Client: My target is the bacterial HicA toxin: MSKWDKLLEKIGSLSKDMRFDELRKVLESYGYRMSQPKGGSSHCTFRKEGCRPVTIPKHEPIKKVYVEMVKEVIESEVDTDDAE

The starting design is a 94-residue minibinder: GEELTEEERERRIREFDEEFNEMAEEVKRDPRKFTAERRRRLRAEMVAEALEDEDSEDLGFAYAHRFYDRYAEASGDIRAADEEYDAFVEAVSQ

Structure prediction before any mutation:
Amino acid sequence: MSKWDKLLEKIGSLSKDMRFDELRKVLESYGYRMSQPKGGSSHCTFRKEGCRPVTIPKHEPIKKVYVEMVKEVIESEVDTDDAE
Amino acid sequence: GEELTEEERERRIREFDEEFNEMAEEVKRDPRKFTAERRRRLRAEMVAEALEDEDSEDLGFAYAHRFYDRYAEASGDIRAADEEYDAFVEAVSQ
Repeated sequence: MSKWDKLLEKIGSLSKDMRFDELRKVLESYGYRMSQPKGGSSHCTFRKEGCRPVTIPKHEPIKKVYVEMVKEVIESEVDTDDAE
Repeated sequence: GEELTEEERERRIREFDEEFNEMAEEVKRDPRKFTAERRRRLRAEMVAEALEDEDSEDLGFAYAHRFYDRYAEASGDIRAADEEYDAFVEAVSQ
């Protein structure tokens, strides 16, 4: 199983040991771009045109609620592609 | 308040969705009721609810994520929804 497949499996199972960089990589692979408020911040907002934004704190451990939001984004991306 | 478990946080998010679904439908039927003052008041209520507990930032970011579509649909303006999302996130993260 590839490292990518394992990452998606961790998200799908709502793993409690997700790291911020892991969630970032997944969101970026689906076309989201990370932004941070100026002056340094404890969180990052990920945006993609036409999609709802996702805000995730950088501190670890990443709580389940954020893994759930990323999982919902992935699922929404599949449904959106089908709707075209 | 008390520290939330993951299950309690999930419940609060579902209740949040339910509370705003009825409002969103009402505004879609009559968008003129979605005034700037009502939008400001709605944001204040959402922020206050998110800040009730020790997990205030976590609830706030979850509320913002789930609120966005309803706000965009109700306002008919994606740019306004983006601005409200940012204002809400900033208020919660203070």

Where does it sit?

Consultant: Across the target's strands and a neighbouring helix. Binder helix 1 lies by target Lys63, Lys64, Val65 and Glu68. Helix 3 runs past target His43, Arg52, Tyr66, Met69 and Glu72, and helix 4 meets target Arg47, Pro53 and Thr55. All structures and binding effects here are computed estimates awaiting experimental confirmation. Each mutant is compared with the template, the best design so far.

Client: Give me a call on Asp58Asn/Tyr85Trp/Asp86Ser: keep, cut, or indifferent?

Consultant: Cut; predicted binding worsens sharply, and the binder cannot be placed reliably. In the template, Asp58 pairs with target Lys63 and hydrogen-bonds to target Tyr66, Tyr85 hydrogen-bonds to target Thr55, and Asp86 pairs with target Arg47. Removing both charges and the tyrosine hydroxyl may disturb several anchors at once.

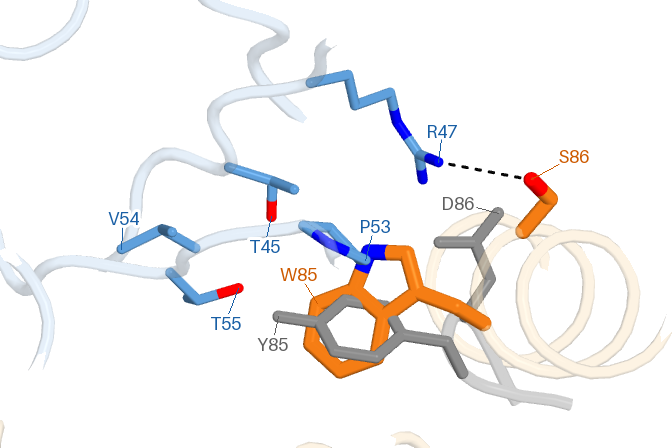
Tyr85Trp and Asp86Ser near target Arg47, Pro53 and Thr55, with old side chains gray, new ones orange and target residues blue. Only one of the repeated predictions is pictured each time, with dashes for its possible hydrogen bonds; the text goes by what most predictions agree on, which may be fewer bonds.

Client: Say what His65Gln/Arg79His/Ser93Val does to the interaction with the target.

Consultant: It tightens the predicted interaction and becomes the template. On helix 4, Val93 rests against target His43, which serine only grazed, while position 79 stays clear of the target. On helix 3, Gln65 keeps histidine's hydrogen bond to the target's Pro53 backbone but loses its bond to target Arg52 and contact with Met69. Valine's nonpolar contact may help, though no mutation is isolated.

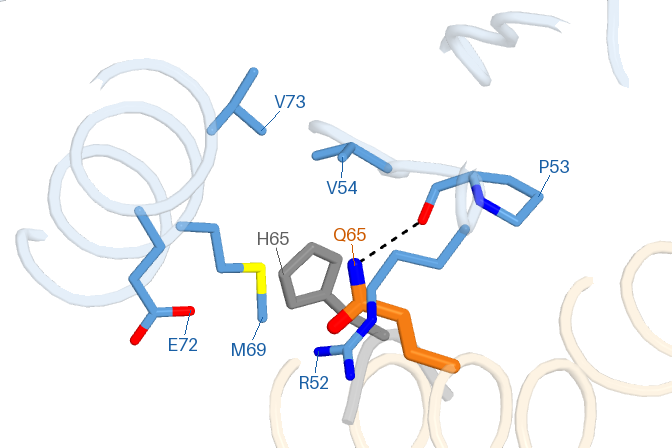
His65Gln beside target Arg52, Pro53 and Met69.

Client: Is complex formation favoured or disfavoured by Glu3Ala/Glu19Lys?

Consultant: Neither; predicted formation is essentially unaffected, so the template stays. Glu3, in the binder's opening loop, only brushes target Lys63, and alanine loses that touch. Position 19 makes no lasting contact with either side chain, so there seems little to lose.

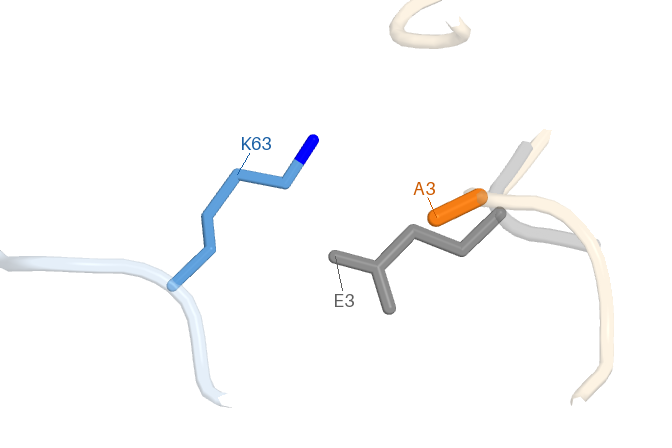
Glu3Ala near target Lys63.

Client: Is Glu57Ser/Gln65Phe/Asp82Glu worth synthesizing if my goal is tighter binding?

Consultant: Yes, likely worth it; predicted binding improves, making this the template. Phe65 trades glutamine's backbone hydrogen bond for a broad fit against target Arg52, Val54, Met69, Glu72 and Val73. An aromatic ring suits that largely nonpolar patch. It plausibly drives the gain, since Ser57 gives up a hydrogen bond to target His43 and Glu82 loses the salt bridge to target Arg47.

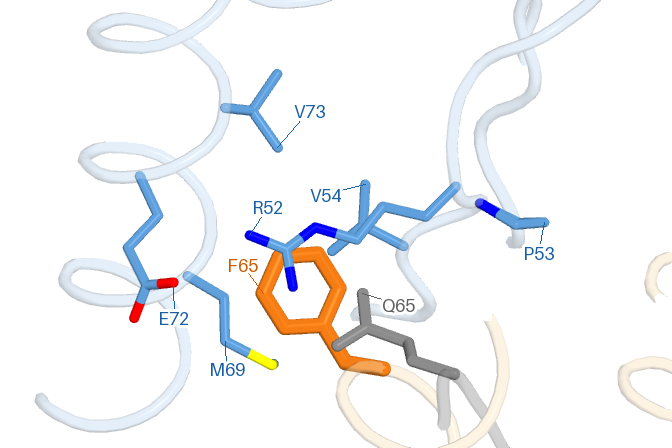
Gln65Phe among target Arg52, Val54, Met69, Glu72 and Val73.

Client: True or false: with Glu6Gln/Ser56Met/Phe65Glu, the binder no longer binds as well as the template.

Consultant: True, it is predicted to bind far less well. Glu65 forms a salt bridge with target Arg52 but abandons Val54, Glu72 and Val73, probably a poor trade for the ring. Gln6 leaves target Lys64, and Met56 loses serine's faint touch on target Lys63.

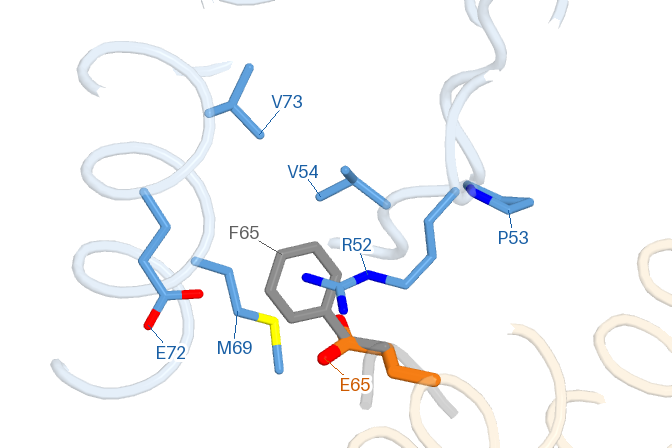
Phe65Glu beside target Arg52, Val54 and Met69.

Client: Keep, cut, or indifferent on Phe65Gln/Glu82Asp?

Consultant: Cut; modelled binding falls steeply. These reversions restore hydrogen bonds from Gln65 to the target's Pro53 backbone and from Asp82 to target Arg47. But the ring's contacts with target Val54, Met69 and Val73 vanish, suggesting that covering this patch is worth more.

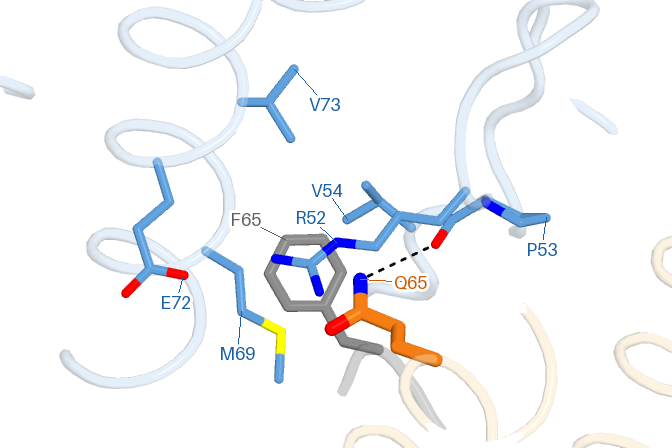
Phe65Gln near target Pro53, Val54, Met69 and Val73.

Client: What does Phe65Gln/Ile78Ser/Tyr85Asn do to the interaction?

Consultant: It greatly loosens the predicted interaction, leaving no dependable arrangement. Ile78 only skims target Gly50, so the aromatic losses are likelier causes. Besides removing the ring at 65, this replaces Tyr85 with a residue probably too short to cover target Pro53 and reach Thr55.

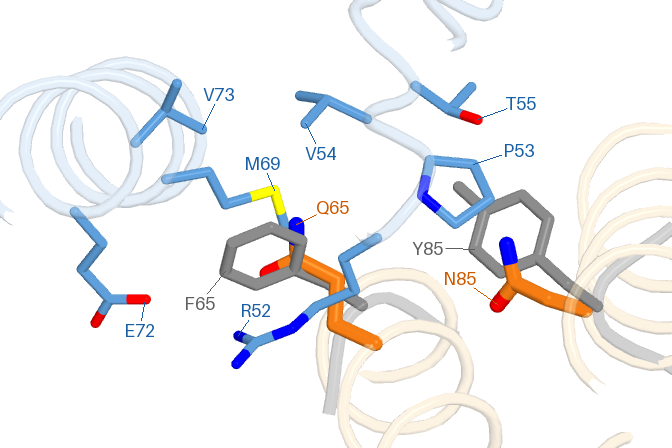
Phe65Gln and Tyr85Asn around target Pro53, Thr55 and Met69.

Client: Does Arg9Ala/Phe65Arg/Glu82Thr favour or disfavour the complex?

Consultant: It strongly disfavours it in the predictions. Arg65 pairs with target Glu72, but sits near the positive Arg52 and leaves Val54 and Val73. Ala9 loses arginine's contact with target Val65, and Thr82 hardly reaches target Arg47. Neither charge at binder position 65 seems to replace the ring.

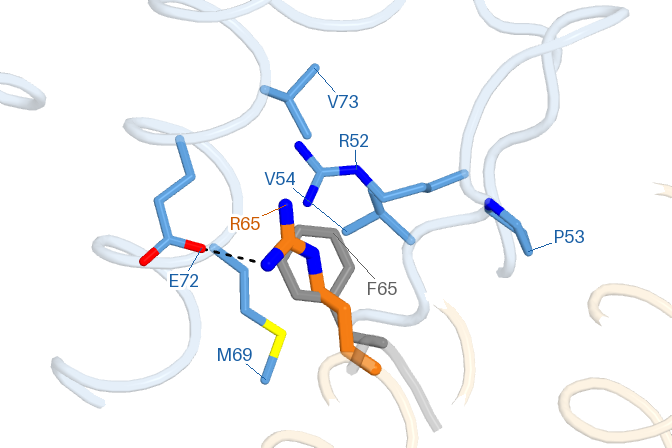
Phe65Arg with target Arg52, Met69 and Glu72.

Client: Should I synthesize Arg12Lys/Ala62Leu for tighter binding?

Consultant: No, it is predicted to bind worse. Position 12 stays off the target. On helix 3, Leu62 presses against target Val65 and Met69, which alanine scarcely reaches. That looks chemically suitable, but binder Glu10 loses its salt bridge to target Lys64 and Glu6 takes it over. The extra bulk may nudge helix 1, though the contacts don't settle it.

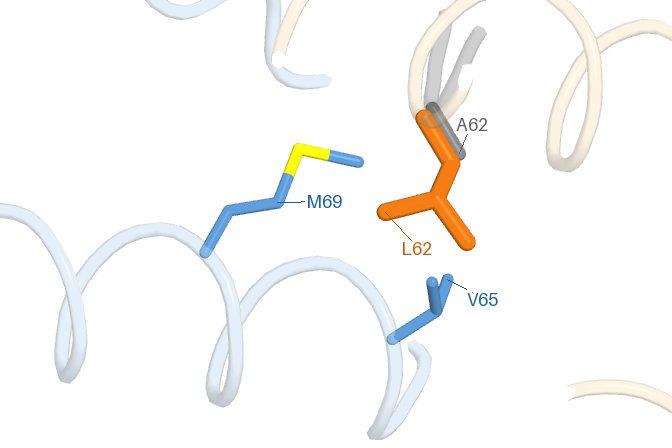
Ala62Leu beside target Val65 and Met69.

Client: True or false: Glu10Ile/Val93Leu binds less well than the template.

Consultant: True, and by a wide predicted margin. Ile10, on helix 1, loses glutamate's salt bridge with target Lys64 and gains nothing, as might be expected of a nonpolar residue facing charges. Leu93 keeps target His43 and adds Pro37, so position 10 is the more obvious suspect.

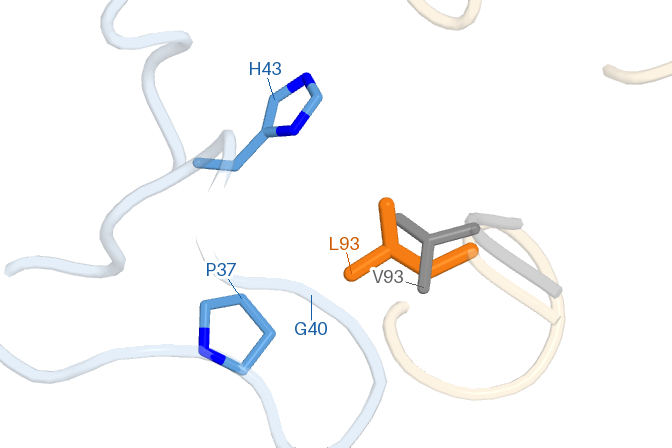
Val93Leu near target Pro37, Gly40 and His43.

Client: Your call on Ile78His/Glu82Lys/Tyr85Ala?

Consultant: Cut; predicted binding is far worse, with no trustworthy placement. All three lie on helix 4. Alanine removes the ring and hydroxyl that meet target Pro53 and Thr55, while Lys82 could repel target Arg47. Ile78 had little contact to lose.

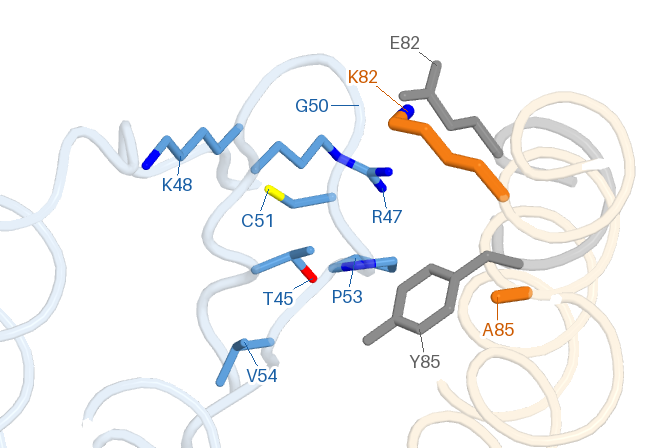
Tyr85Ala and Glu82Lys near target Arg47 and Pro53.

Client: Say what Glu10Gln/Asp58Leu/Ala62Arg does to the interaction.

Consultant: It loosens the predicted interaction severely, and the binder's position becomes uncertain. Leu58 cannot reproduce aspartate's bonds to target Lys63 and Tyr66, and Gln10 lacks the charge that paired with target Lys64. Arg62 would put a bulky cation by the nonpolar target Val65 and Met69. Any of these could contribute.

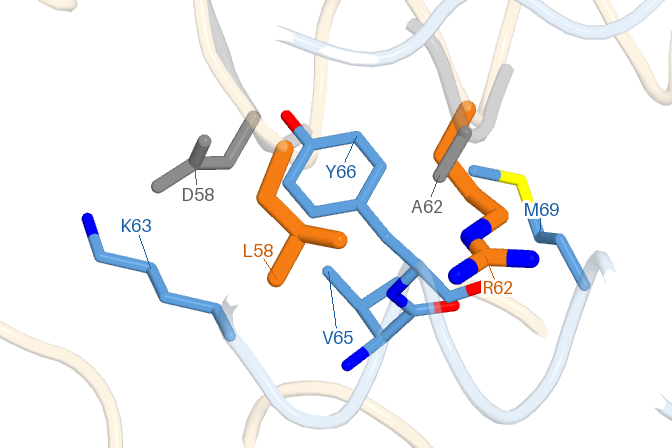
Asp58Leu and Ala62Arg, overlaid on the template's pose, near target Lys63, Val65, Tyr66 and Met69.

Client: Is complex formation favoured or disfavoured by Glu10Lys/Phe65Trp/Val89Met?

Consultant: Heavily disfavoured, by prediction, and the binder shifts. Trp65 hydrogen-bonds to the target's Pro53 backbone but misses Val54 and Val73, perhaps because the larger ring seats differently. Lys10 loses the pairing with target Lys64 and finds no partner here. Met89, on helix 4, leans on target Thr55, which valine only brushed.

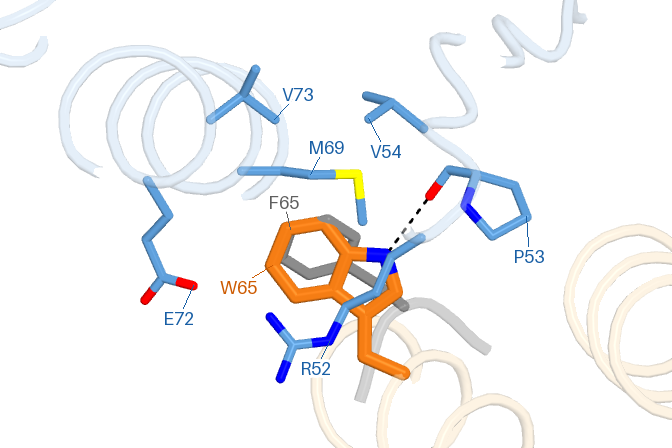
Phe65Trp beside target Arg52, Pro53, Met69 and Glu72.

Client: Is Ser56Glu/Asp58Ser/Phe65Glu worth making?

Consultant: No, its expected binding is much worse, and the binder moves again. Ser58 touches target Val65 and Tyr66 but loses aspartate's salt bridge and hydrogen bond. Glu65 pairs with target Arg52 while leaving the nonpolar patch, and Glu56 engages nothing. Helix 3 seems to lose its hold at both positions.

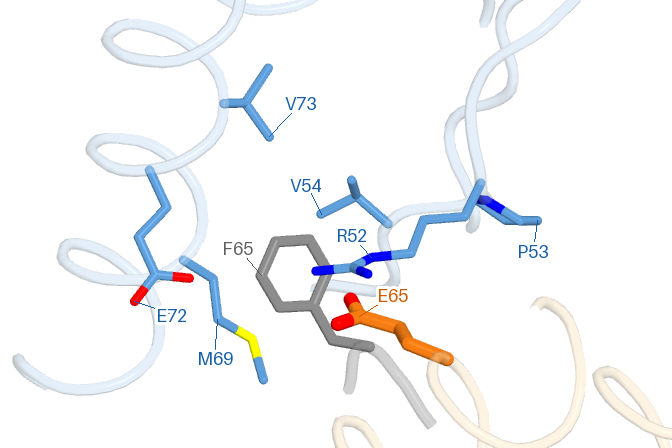
Phe65Glu near target Arg52, Val54 and Val73.

Client: True or false: with Phe65Trp/Asp69Trp, binding falls below the template's.

Consultant: True, it is predicted to bind less well. Here Trp65 keeps phenylalanine's partners and adds the bond to the target's Pro53 backbone. Trp69, on helix 3, lies against target Cys51 and Arg52 but gives up aspartate's salt bridge to Arg52. That loss or crowding could matter; the contacts don't single out a cause.

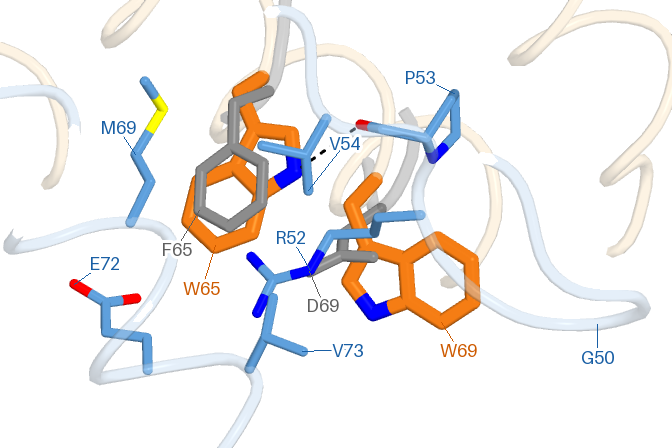
Phe65Trp and Asp69Trp around target Arg52, Pro53 and Met69.

Client: Keep, cut, or indifferent on Glu10Gln/Val93Pro?

Consultant: Cut; computed binding worsens. Gln10 exchanges the salt bridge with target Lys64 for a hydrogen bond to target Glu68. Pro93 loses valine's contact with target His43, and proline may also fray the end of helix 4.

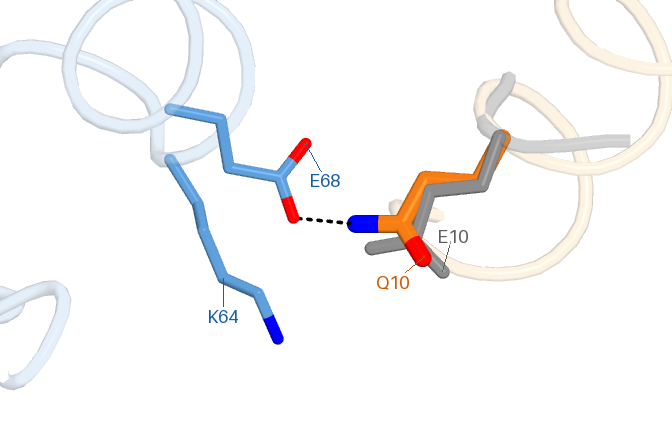
Glu10Gln with target Lys64 and Glu68.

Client: What does Phe61Leu/Val93Gln do to the interaction?

Consultant: It loosens it, according to the predictions. Leu61, on helix 3, still meets target His43, Thr55 and Tyr66, though it may fill that space less fully than a ring. The polar Gln93 only grazes target His43. Both changes plausibly weaken packing around that histidine.

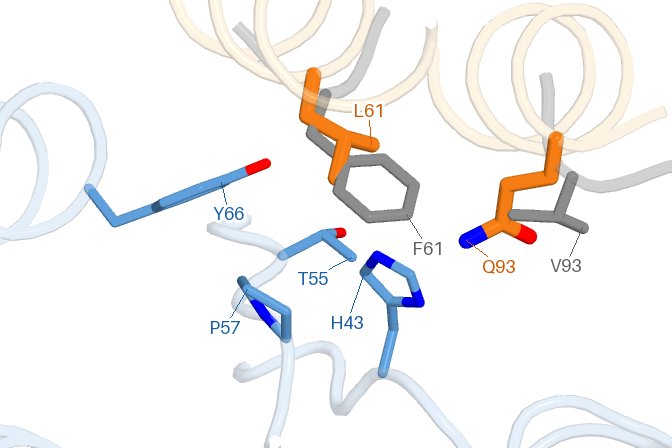
Phe61Leu and Val93Gln near target His43, Thr55 and Tyr66.

Client: Is the complex favoured or disfavoured by Glu10Lys/Glu82Asp?

Consultant: Favoured in the predictions, so this becomes the template. Glu10 paired with target Lys64 but sat near the negative target Glu68; lysine turns that repulsion into a salt bridge. The shorter Asp82 regains target Arg47, although binder Asp69 loses its pairing with target Arg52. Either mutation could carry the gain. Both appeared earlier in poorer mutants, but those also replaced Phe65.

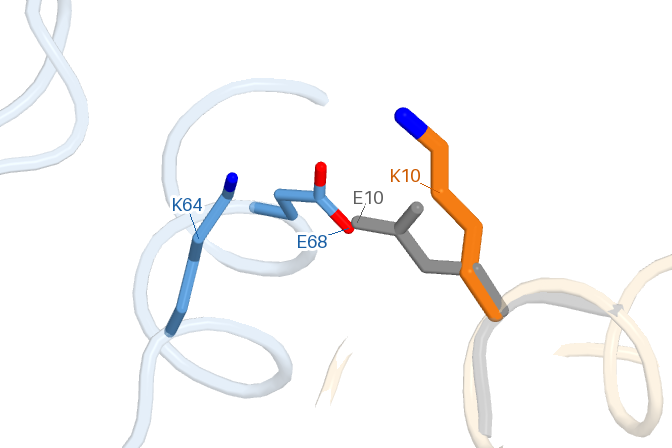
Glu10Lys with target Lys64 and Glu68.

Client: Is Glu6Leu/Arg9Ile worth synthesizing for tighter binding?

Consultant: No, it is predicted to bind far worse. Both new helix 1 side chains contact target Val65, whereas Glu6 only skimmed target Lys63, Lys64 and Val65. Arg9 already touched that valine, and its charge near Lys63 is now gone. The contacts don't explain the drop, though nonpolar residues may suit this charged edge poorly.

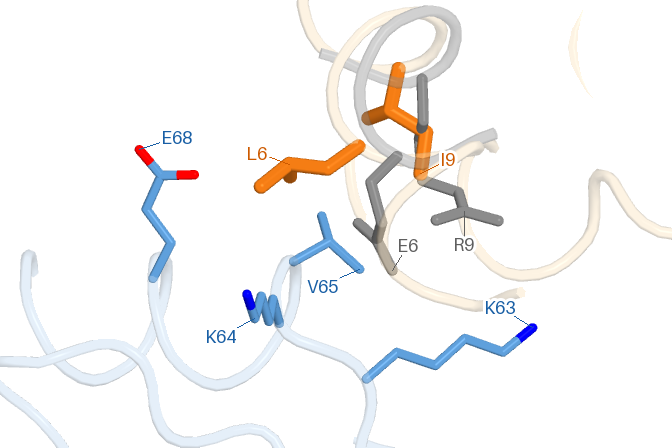
Glu6Leu and Arg9Ile near target Lys63, Lys64, Val65 and Glu68.

Client: Which design is best overall?

Consultant: The one carrying Glu10Lys/Glu57Ser/His65Phe/Arg79His/Ser93Val, with Asp82 restored. It has a confidently modelled interface and is predicted to bind far better than the starting design.

Its sequence is: GEELTEEERKRRIREFDEEFNEMAEEVKRDPRKFTAERRRRLRAEMVAEALEDEDSSDLGFAYAFRFYDRYAEASGDIHAADEEYDAFVEAVVQ

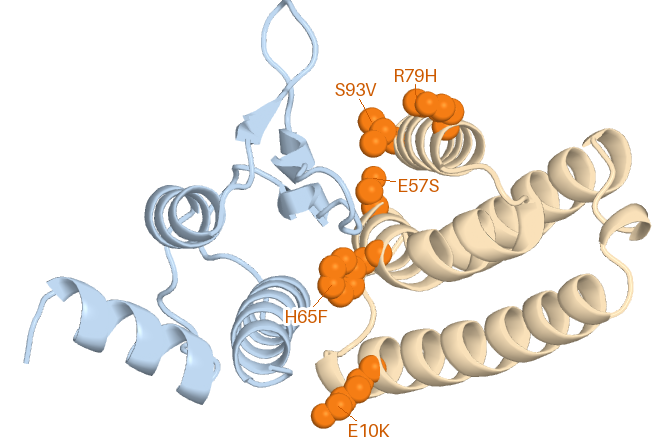
The final complex, with the target pale blue, the binder pale orange and side chains that differ from the start as orange spheres.

Client: So what does this target want from a binder?

Consultant: The predictions favour an aromatic core with matched charges around it. The clearest preference is binder Phe65, covering target Val54, Met69 and Val73 between Arg52 and Glu72. They also favour Phe61 against target His43, Thr55 and Tyr66, Tyr85 over target Pro53 and bonded to Thr55, and a compact nonpolar Val93 beside target His43.

Around that core, they favour binder Asp58 for target Lys63 and Tyr66, Asp82 and Asp86 for target Arg47, and Lys10 for target Glu68.

They argue against polar or charged residues or tryptophan at binder position 65, replacing Asp58 or Tyr85, enlarging Ala62, and making helix 1's contact face nonpolar. Because the mutations came in groups, these preferences are inferences. Extra contacts alone are a poor guide, since several mutants gain them and still lose predicted affinity.